Editing a Nanobody Against a Bacterial DUF2007 Protein

The target was a small bacterial protein, or one domain of it, containing a DUF2007 domain. The site lay across helices bearing both nonpolar and charged side chains, together with neighboring strands and loops.

Target sequence: MLERDLKELLAVEGSLEAEIIKSKLESFAIPVLLQYEAVGRIFGITMNGLGKVKIMVPESFLEEARKVLAE

Starting nanobody: QVQLVESGGGVVQTGDSLMLSCTVSGHLSRIITMGWFRQTPRKQREFVAAIIDARDRIIYGNSVKGRFTVSRDNAKNMVYLRMNSLKPEDTAVYFCAVSKLILGPDGSFILEKYWGQGTQVTVSS

A model of the two together, with the target as the first chain:
Amino acid sequence: MLERDLKELLAVEGSLEAEIIKSKLESFAIPVLLQYEAVGRIFGITMNGLGKVKIMVPESFLEEARKVLAE
Amino acid sequence: QVQLVESGGGVVQTGDSLMLSCTVSGHLSRIITMGWFRQTPRKQREFVAAIIDARDRIIYGNSVKGRFTVSRDNAKNMVYLRMNSLKPEDTAVYFCAVSKLILGPDGSFILEKYWGQGTQVTVSS
Repeated sequence: MLERDLKELLAVEGSLEAEIIKSKLESFAIPVLLQYEAVGRIFGITMNGLGKVKIMVPESFLEEARKVLAE
Repeated sequence: QVQLVESGGGVVQTGDSLMLSCTVSGHLSRIITMGWFRQTPRKQREFVAAIIDARDRIIYGNSVKGRFTVSRDNAKNMVYLRMNSLKPEDTAVYFCAVSKLILGPDGSFILEKYWGQGTQVTVSS
């Protein structure tokens, strides 16, 4: 069992912006997992139209990720 | 914080080309996307195209790929959408859009989206 401790870096409305932020962080070798709201994964995405997405990184990368996004 | 003004919309015929322009001003740091969306009366707002980093990487929506081109002029803070081979289904209000990160007082980030007023494009058969 992996003891990776993923933490939320931020949450955004919009899957496009989430994918772009993920791509930027990965270009700095920061691992990223996008976590879609459970309500939206099959049914709620089409109902709500907003596509809320949590951008998750390992705790050890959290400060580096914040610095990358602050530029 | 960011002001967007679109221009270039109008009425054209199927097969025509049209170029939309967007003037971008204000506080332009930490921009995530700079691009175009469109809205028809009966559908939700649809992504068209965006510039996604300083090296001008671009993502296009599937319905416009190969027909539309997005570009920018950094000296003039302008974003453009060149639309070729227009079809009646391209009829929409086109919005220039910018998303950026705002740094909160506690070091957290908030994503904010800015929209222009929109410009109508009508493609006649």

Residues are numbered sequentially along each chain, not by an antibody scheme. All structures and binding effects described here were computed, and none was measured. Each mutant was made from and compared with the template, the leading design at that point, which changed only when a mutant surpassed it.

Changing arginine 57 to tyrosine, in the binder's CDR2, weakened predicted binding. Arg57 had no lasting contact with the target, yet the mutant could not be placed reliably. The contacts did not explain this loss.

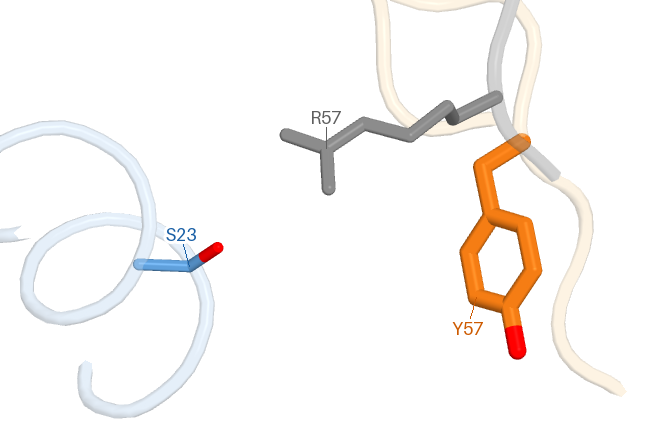
Arginine 57 to tyrosine near target Ser23, with the old side chain in gray, the new one in orange and target residues in blue. Dashes in these pictures mark polar contacts in a single prediction; the discussion ignores those that don't recur across predictions.

Owing to the edit of leucine 111 to isoleucine, in CDR3, the modelled complex weakened. Leu111 had rested against target Val12 and Glu17, whereas the mutant had no dependable binding position. Isoleucine is equally nonpolar but branches nearer the backbone, so shape probably mattered here.

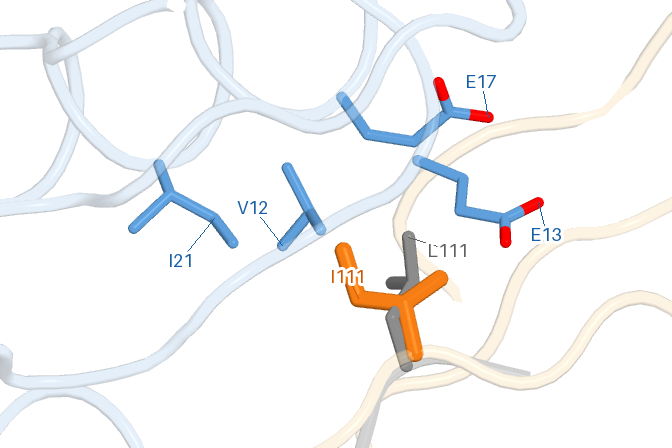
Leucine 111 to isoleucine, with target Val12, Glu13, Glu17 and Ile21.

What changing phenylalanine 109 to isoleucine did to predicted binding was strengthen it. This CDR3 ring had touched target Arg66, Leu69 and Ala70. Isoleucine kept Arg66 and Leu69, while binder Leu103 took up Ala70. The smaller side chain may have let the loop settle better against the helix. This mutant became the template.

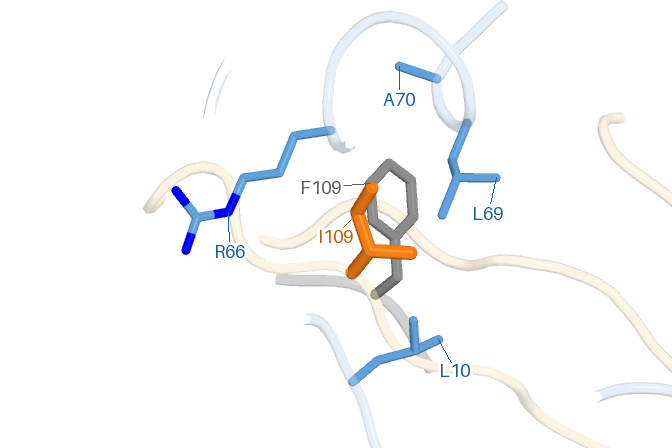
Phenylalanine 109 to isoleucine, with target Leu10, Arg66, Leu69 and Ala70.

Together, isoleucine 32 to asparagine (CDR1), isoleucine 52 to tryptophan (CDR2) and leucine 101 to phenylalanine (CDR3) greatly weakened predicted binding. Both isoleucines had met target Ile20, and Leu101 had met target Leu69; the mutant's placement was uncertain. A polar amide and bulky rings could each have disturbed these nonpolar contacts, but their effects could not be separated.

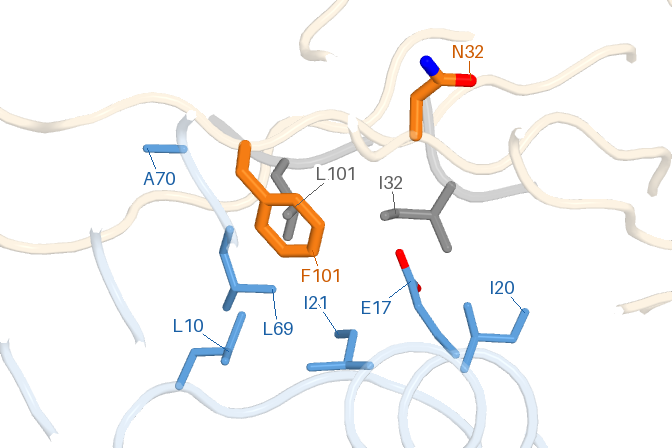
Leucine 101 to phenylalanine and isoleucine 32 to asparagine, with target Leu10, Glu17, Ile20, Ile21, Leu69 and Ala70.

With lysine 113 changed to arginine, in CDR3, the modelled complex strengthened. Lysine had formed a salt bridge with target Glu17. Arginine preserved it, added a hydrogen bond to the backbone of target Glu13 and lay against target Leu50. Its broad, flat guanidinium group can serve several partners at once, which likely explained the gain. The edit was carried forward.

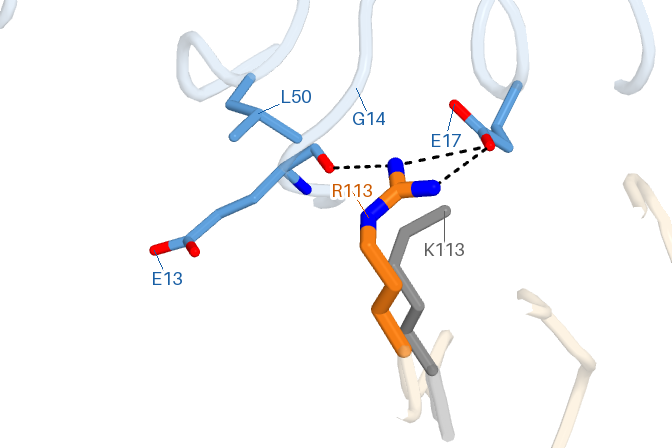
Lysine 113 to arginine, with target Glu13, Gly14, Glu17 and Leu50.

The effect of leucine 111 to glutamate was a large drop in predicted binding. Leucine's contacts with target Val12 and Glu17 gave way to an unreliable model. A negative charge would be poorly accommodated between a nonpolar valine and another glutamate.

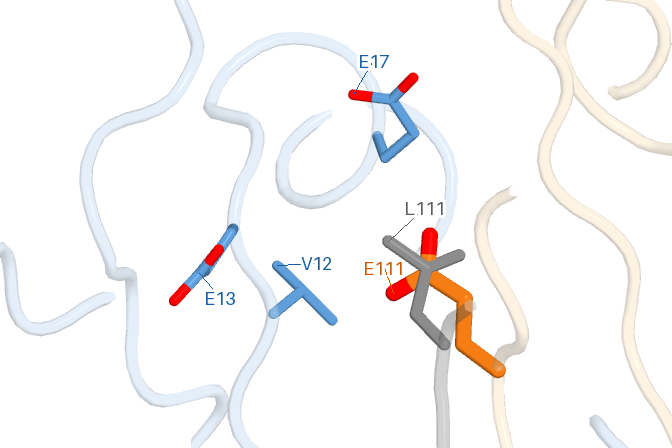
Leucine 111 to glutamate, laid onto the template's pose, with target Val12, Glu13 and Glu17.

Changing glycine 104 to leucine, in CDR3, had almost no effect on predicted binding. Neither residue held a steady contact with the target, so the added nonpolar surface apparently had nothing to cover. The template was retained.

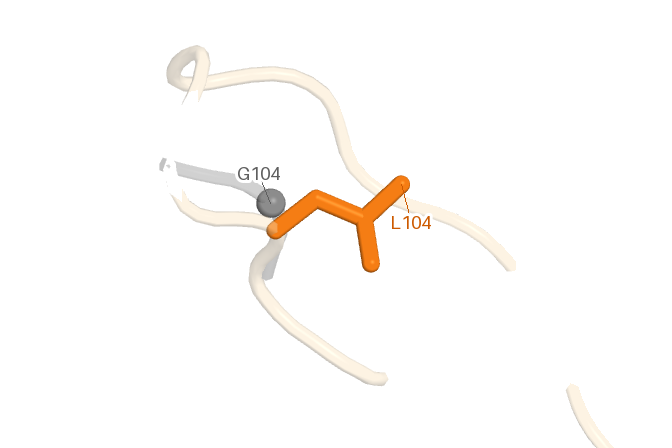
Glycine 104 to leucine, with no target residue near enough to be drawn.

Owing to the combined edits isoleucine 32 to leucine, leucine 103 to valine (CDR3) and leucine 111 to glutamate, the modelled complex weakened sharply. Ile32 had touched target Glu17 and Ile20, Leu103 target Ala70, and Leu111 target Val12 and Glu17. No trustworthy arrangement emerged for the mutant. Glu111 had been damaging alone and could account for the result, leaving the other edits unjudged.

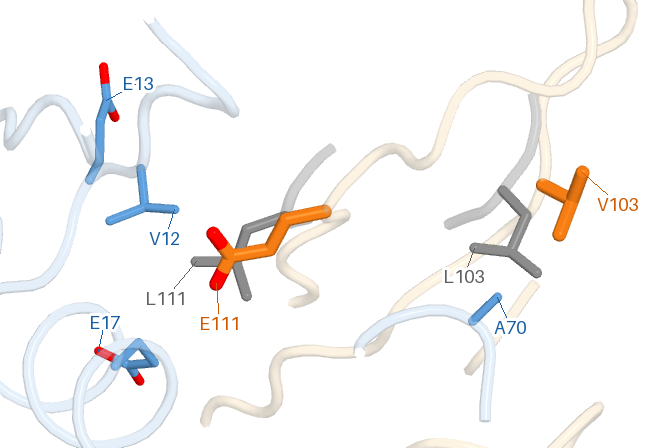
Leucine 111 to glutamate and leucine 103 to valine, laid onto the template's pose, with target Val12, Glu13, Glu17 and Ala70.

What isoleucine 110 to valine, in CDR3, did to predicted binding was improve it. Both side chains only grazed target Leu10, but binder Ile52 gained a contact with target Leu16. The benefit may have come indirectly, through a small shift in how the nanobody sat. This mutant became the template.

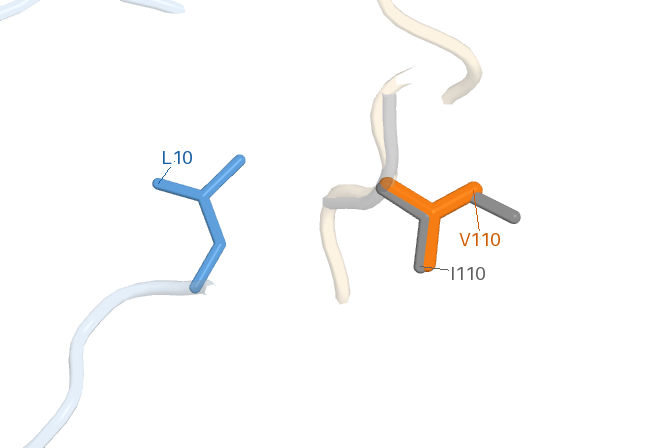
Isoleucine 110 to valine, with target Leu10.

Leucine 111 to glutamate, made on this template, greatly weakened predicted binding. Leucine had still lain against target Val12 and Glu17, and the mutant again could not be placed with confidence. Val110 evidently did not make the charge acceptable.

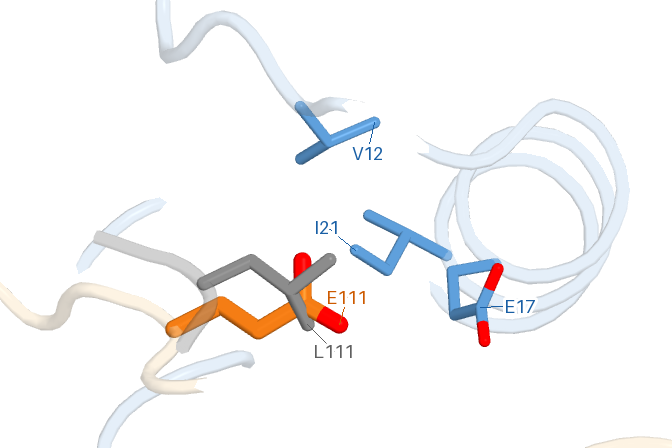
Leucine 111 to glutamate, laid onto the template's pose, with target Val12, Glu17 and Ile21.

With leucine 101 changed to isoleucine, the modelled complex weakened greatly. The contact with target Leu69 survived, but CDR1 suffered. Binder Ile32 lost target Glu17, and binder Thr33 lost both its hydrogen bond to Glu17 and its contact with target Leu16, meeting target Ile20 instead. A change of shape in one loop thus seemed to unseat another.

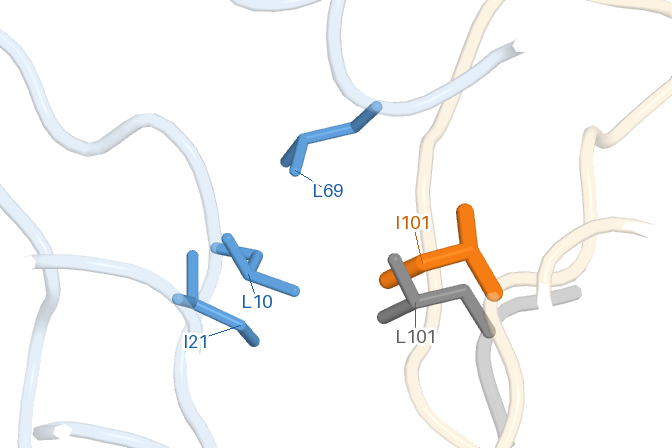
Leucine 101 to isoleucine, with target Leu10, Ile21 and Leu69.

What isoleucine 32 to leucine did to predicted binding was leave it about as it was. The side chain stayed against target Glu17 and traded target Ile20 for Ile21, apparently an even exchange of nonpolar partners. The template was unchanged.

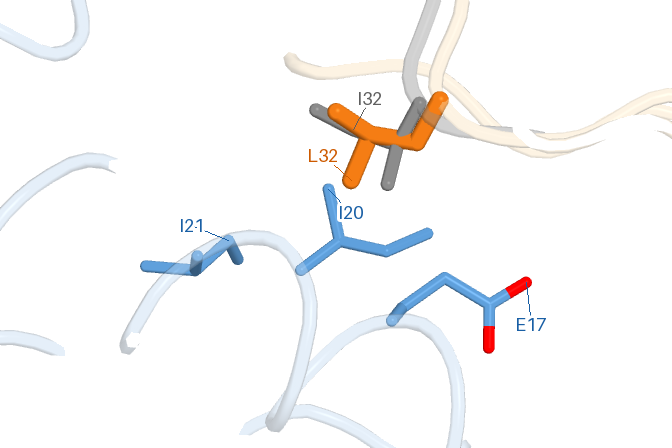
Isoleucine 32 to leucine, with target Glu17, Ile20 and Ile21.

Changing leucine 103 to alanine weakened predicted binding. Leucine had rested on target Ala70, which alanine scarcely reached. Binder Ile109 picked up Ala70, while binder Ile59 lost target Leu16. A lone methyl group was probably too small to fill the position.

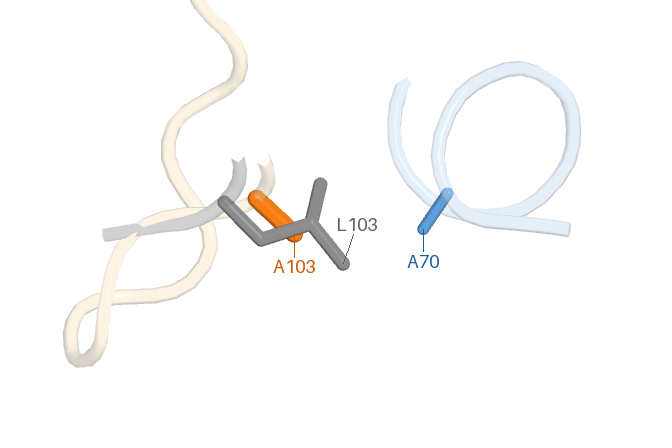
Leucine 103 to alanine, with target Ala70.

Owing to the edit of isoleucine 52 to phenylalanine, the modelled complex weakened severely. Ile52 had fitted against target Leu16 and Ile20, and the mutant found no convincing fit. The space probably could not hold an aromatic ring, in keeping with the earlier mutant that included tryptophan here.

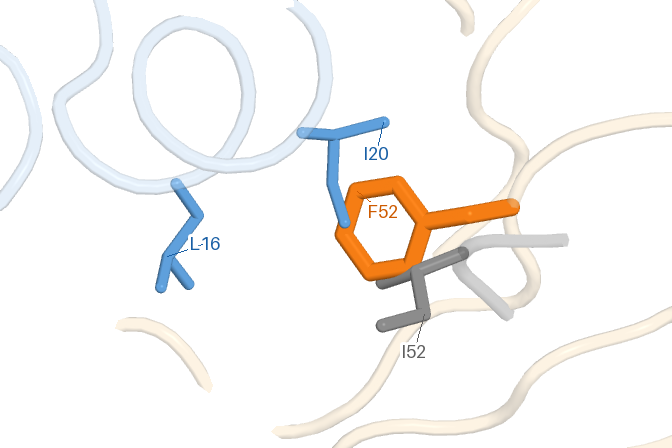
Isoleucine 52 to phenylalanine, with target Leu16 and Ile20.

What threonine 33 to serine, in CDR1, did to predicted binding was weaken it greatly. Thr33 had touched target Leu16 and Glu17 and formed a hydrogen bond with the latter; the mutant's position was unresolved. Serine keeps the hydroxyl but lacks the methyl group, which may have supplied nonpolar contact and held the hydroxyl in place.

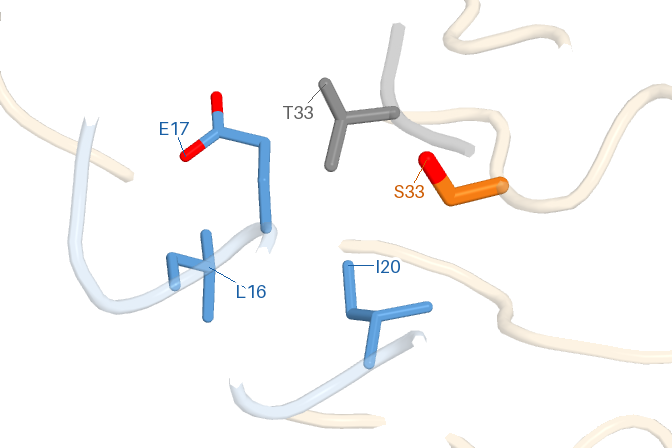
Threonine 33 to serine, with target Leu16, Glu17 and Ile20.

Together, isoleucine 32 to leucine, isoleucine 102 to valine (CDR3) and leucine 103 to valine improved predicted binding. Leu32 again traded target Ile20 for Ile21, position 102 remained without a steady contact, and Val103 kept target Ala70. Binder Ile109 gained target Leu10 and Ala70, although binder Ile59 lost target Leu16. Leu32 alone had been neutral, so the valines or the combination may have helped, but no single edit could be credited. All three were kept.

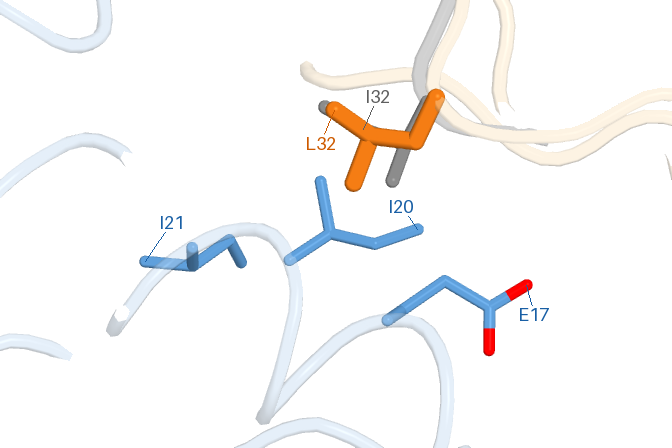
Isoleucine 32 to leucine, with target Glu17, Ile20 and Ile21.

This mutant was the best overall, with a confidently modelled interface and far better predicted binding than the starting nanobody. It carried the new residues Leu32, Val102, Val103, Ile109, Val110 and Arg113.

Final sequence: QVQLVESGGGVVQTGDSLMLSCTVSGHLSRILTMGWFRQTPRKQREFVAAIIDARDRIIYGNSVKGRFTVSRDNAKNMVYLRMNSLKPEDTAVYFCAVSKLVVGPDGSIVLERYWGQGTQVTVSS

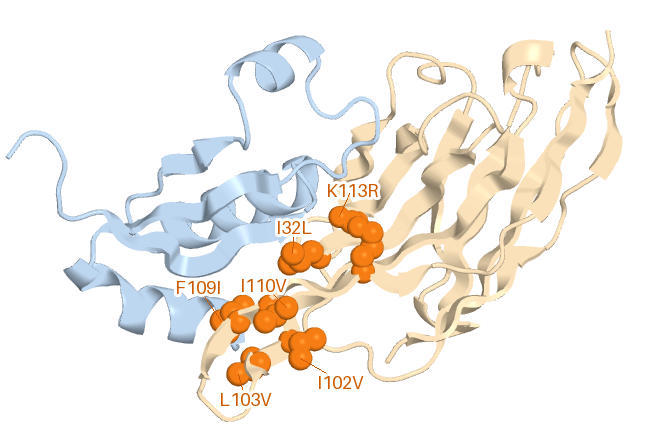
The whole final complex, with the target in pale blue, the binder in pale orange and side chains that differ from the start as orange spheres.

Against this target, the predictions favored closely fitted aliphatic side chains around a polar anchor at target Glu17. That glutamate took hydrogen bonds from binder Thr33 and Ser99 and a salt bridge from binder position 113, where arginine was preferred to lysine. The target's Leu16, Ile20 and Ile21 suited isoleucine at binder position 52 and leucine or isoleucine at 32, while its Val12 suited leucine at 111. Its Leu10, Leu69 and Ala70 patch favored leucine at binder position 101, isoleucine at 109, and valine or leucine at 103, with valine at nearby 110. Around this core, though untested by edits, binder Arg30 bonded to the backbone of target Ala70, and the framework met target Leu16 with Phe47, Asn48 with Gln44, and Leu50 with Phe37 and Trp115.

The predictions disfavored a negative charge at binder position 111, an aromatic ring at 52, tyrosine at 57, and trimming 33 to serine or 103 to alanine. Even isoleucine in place of leucine at 101 or 111 was predicted to be costly, suggesting that this surface selected for shape as well as nonpolar character.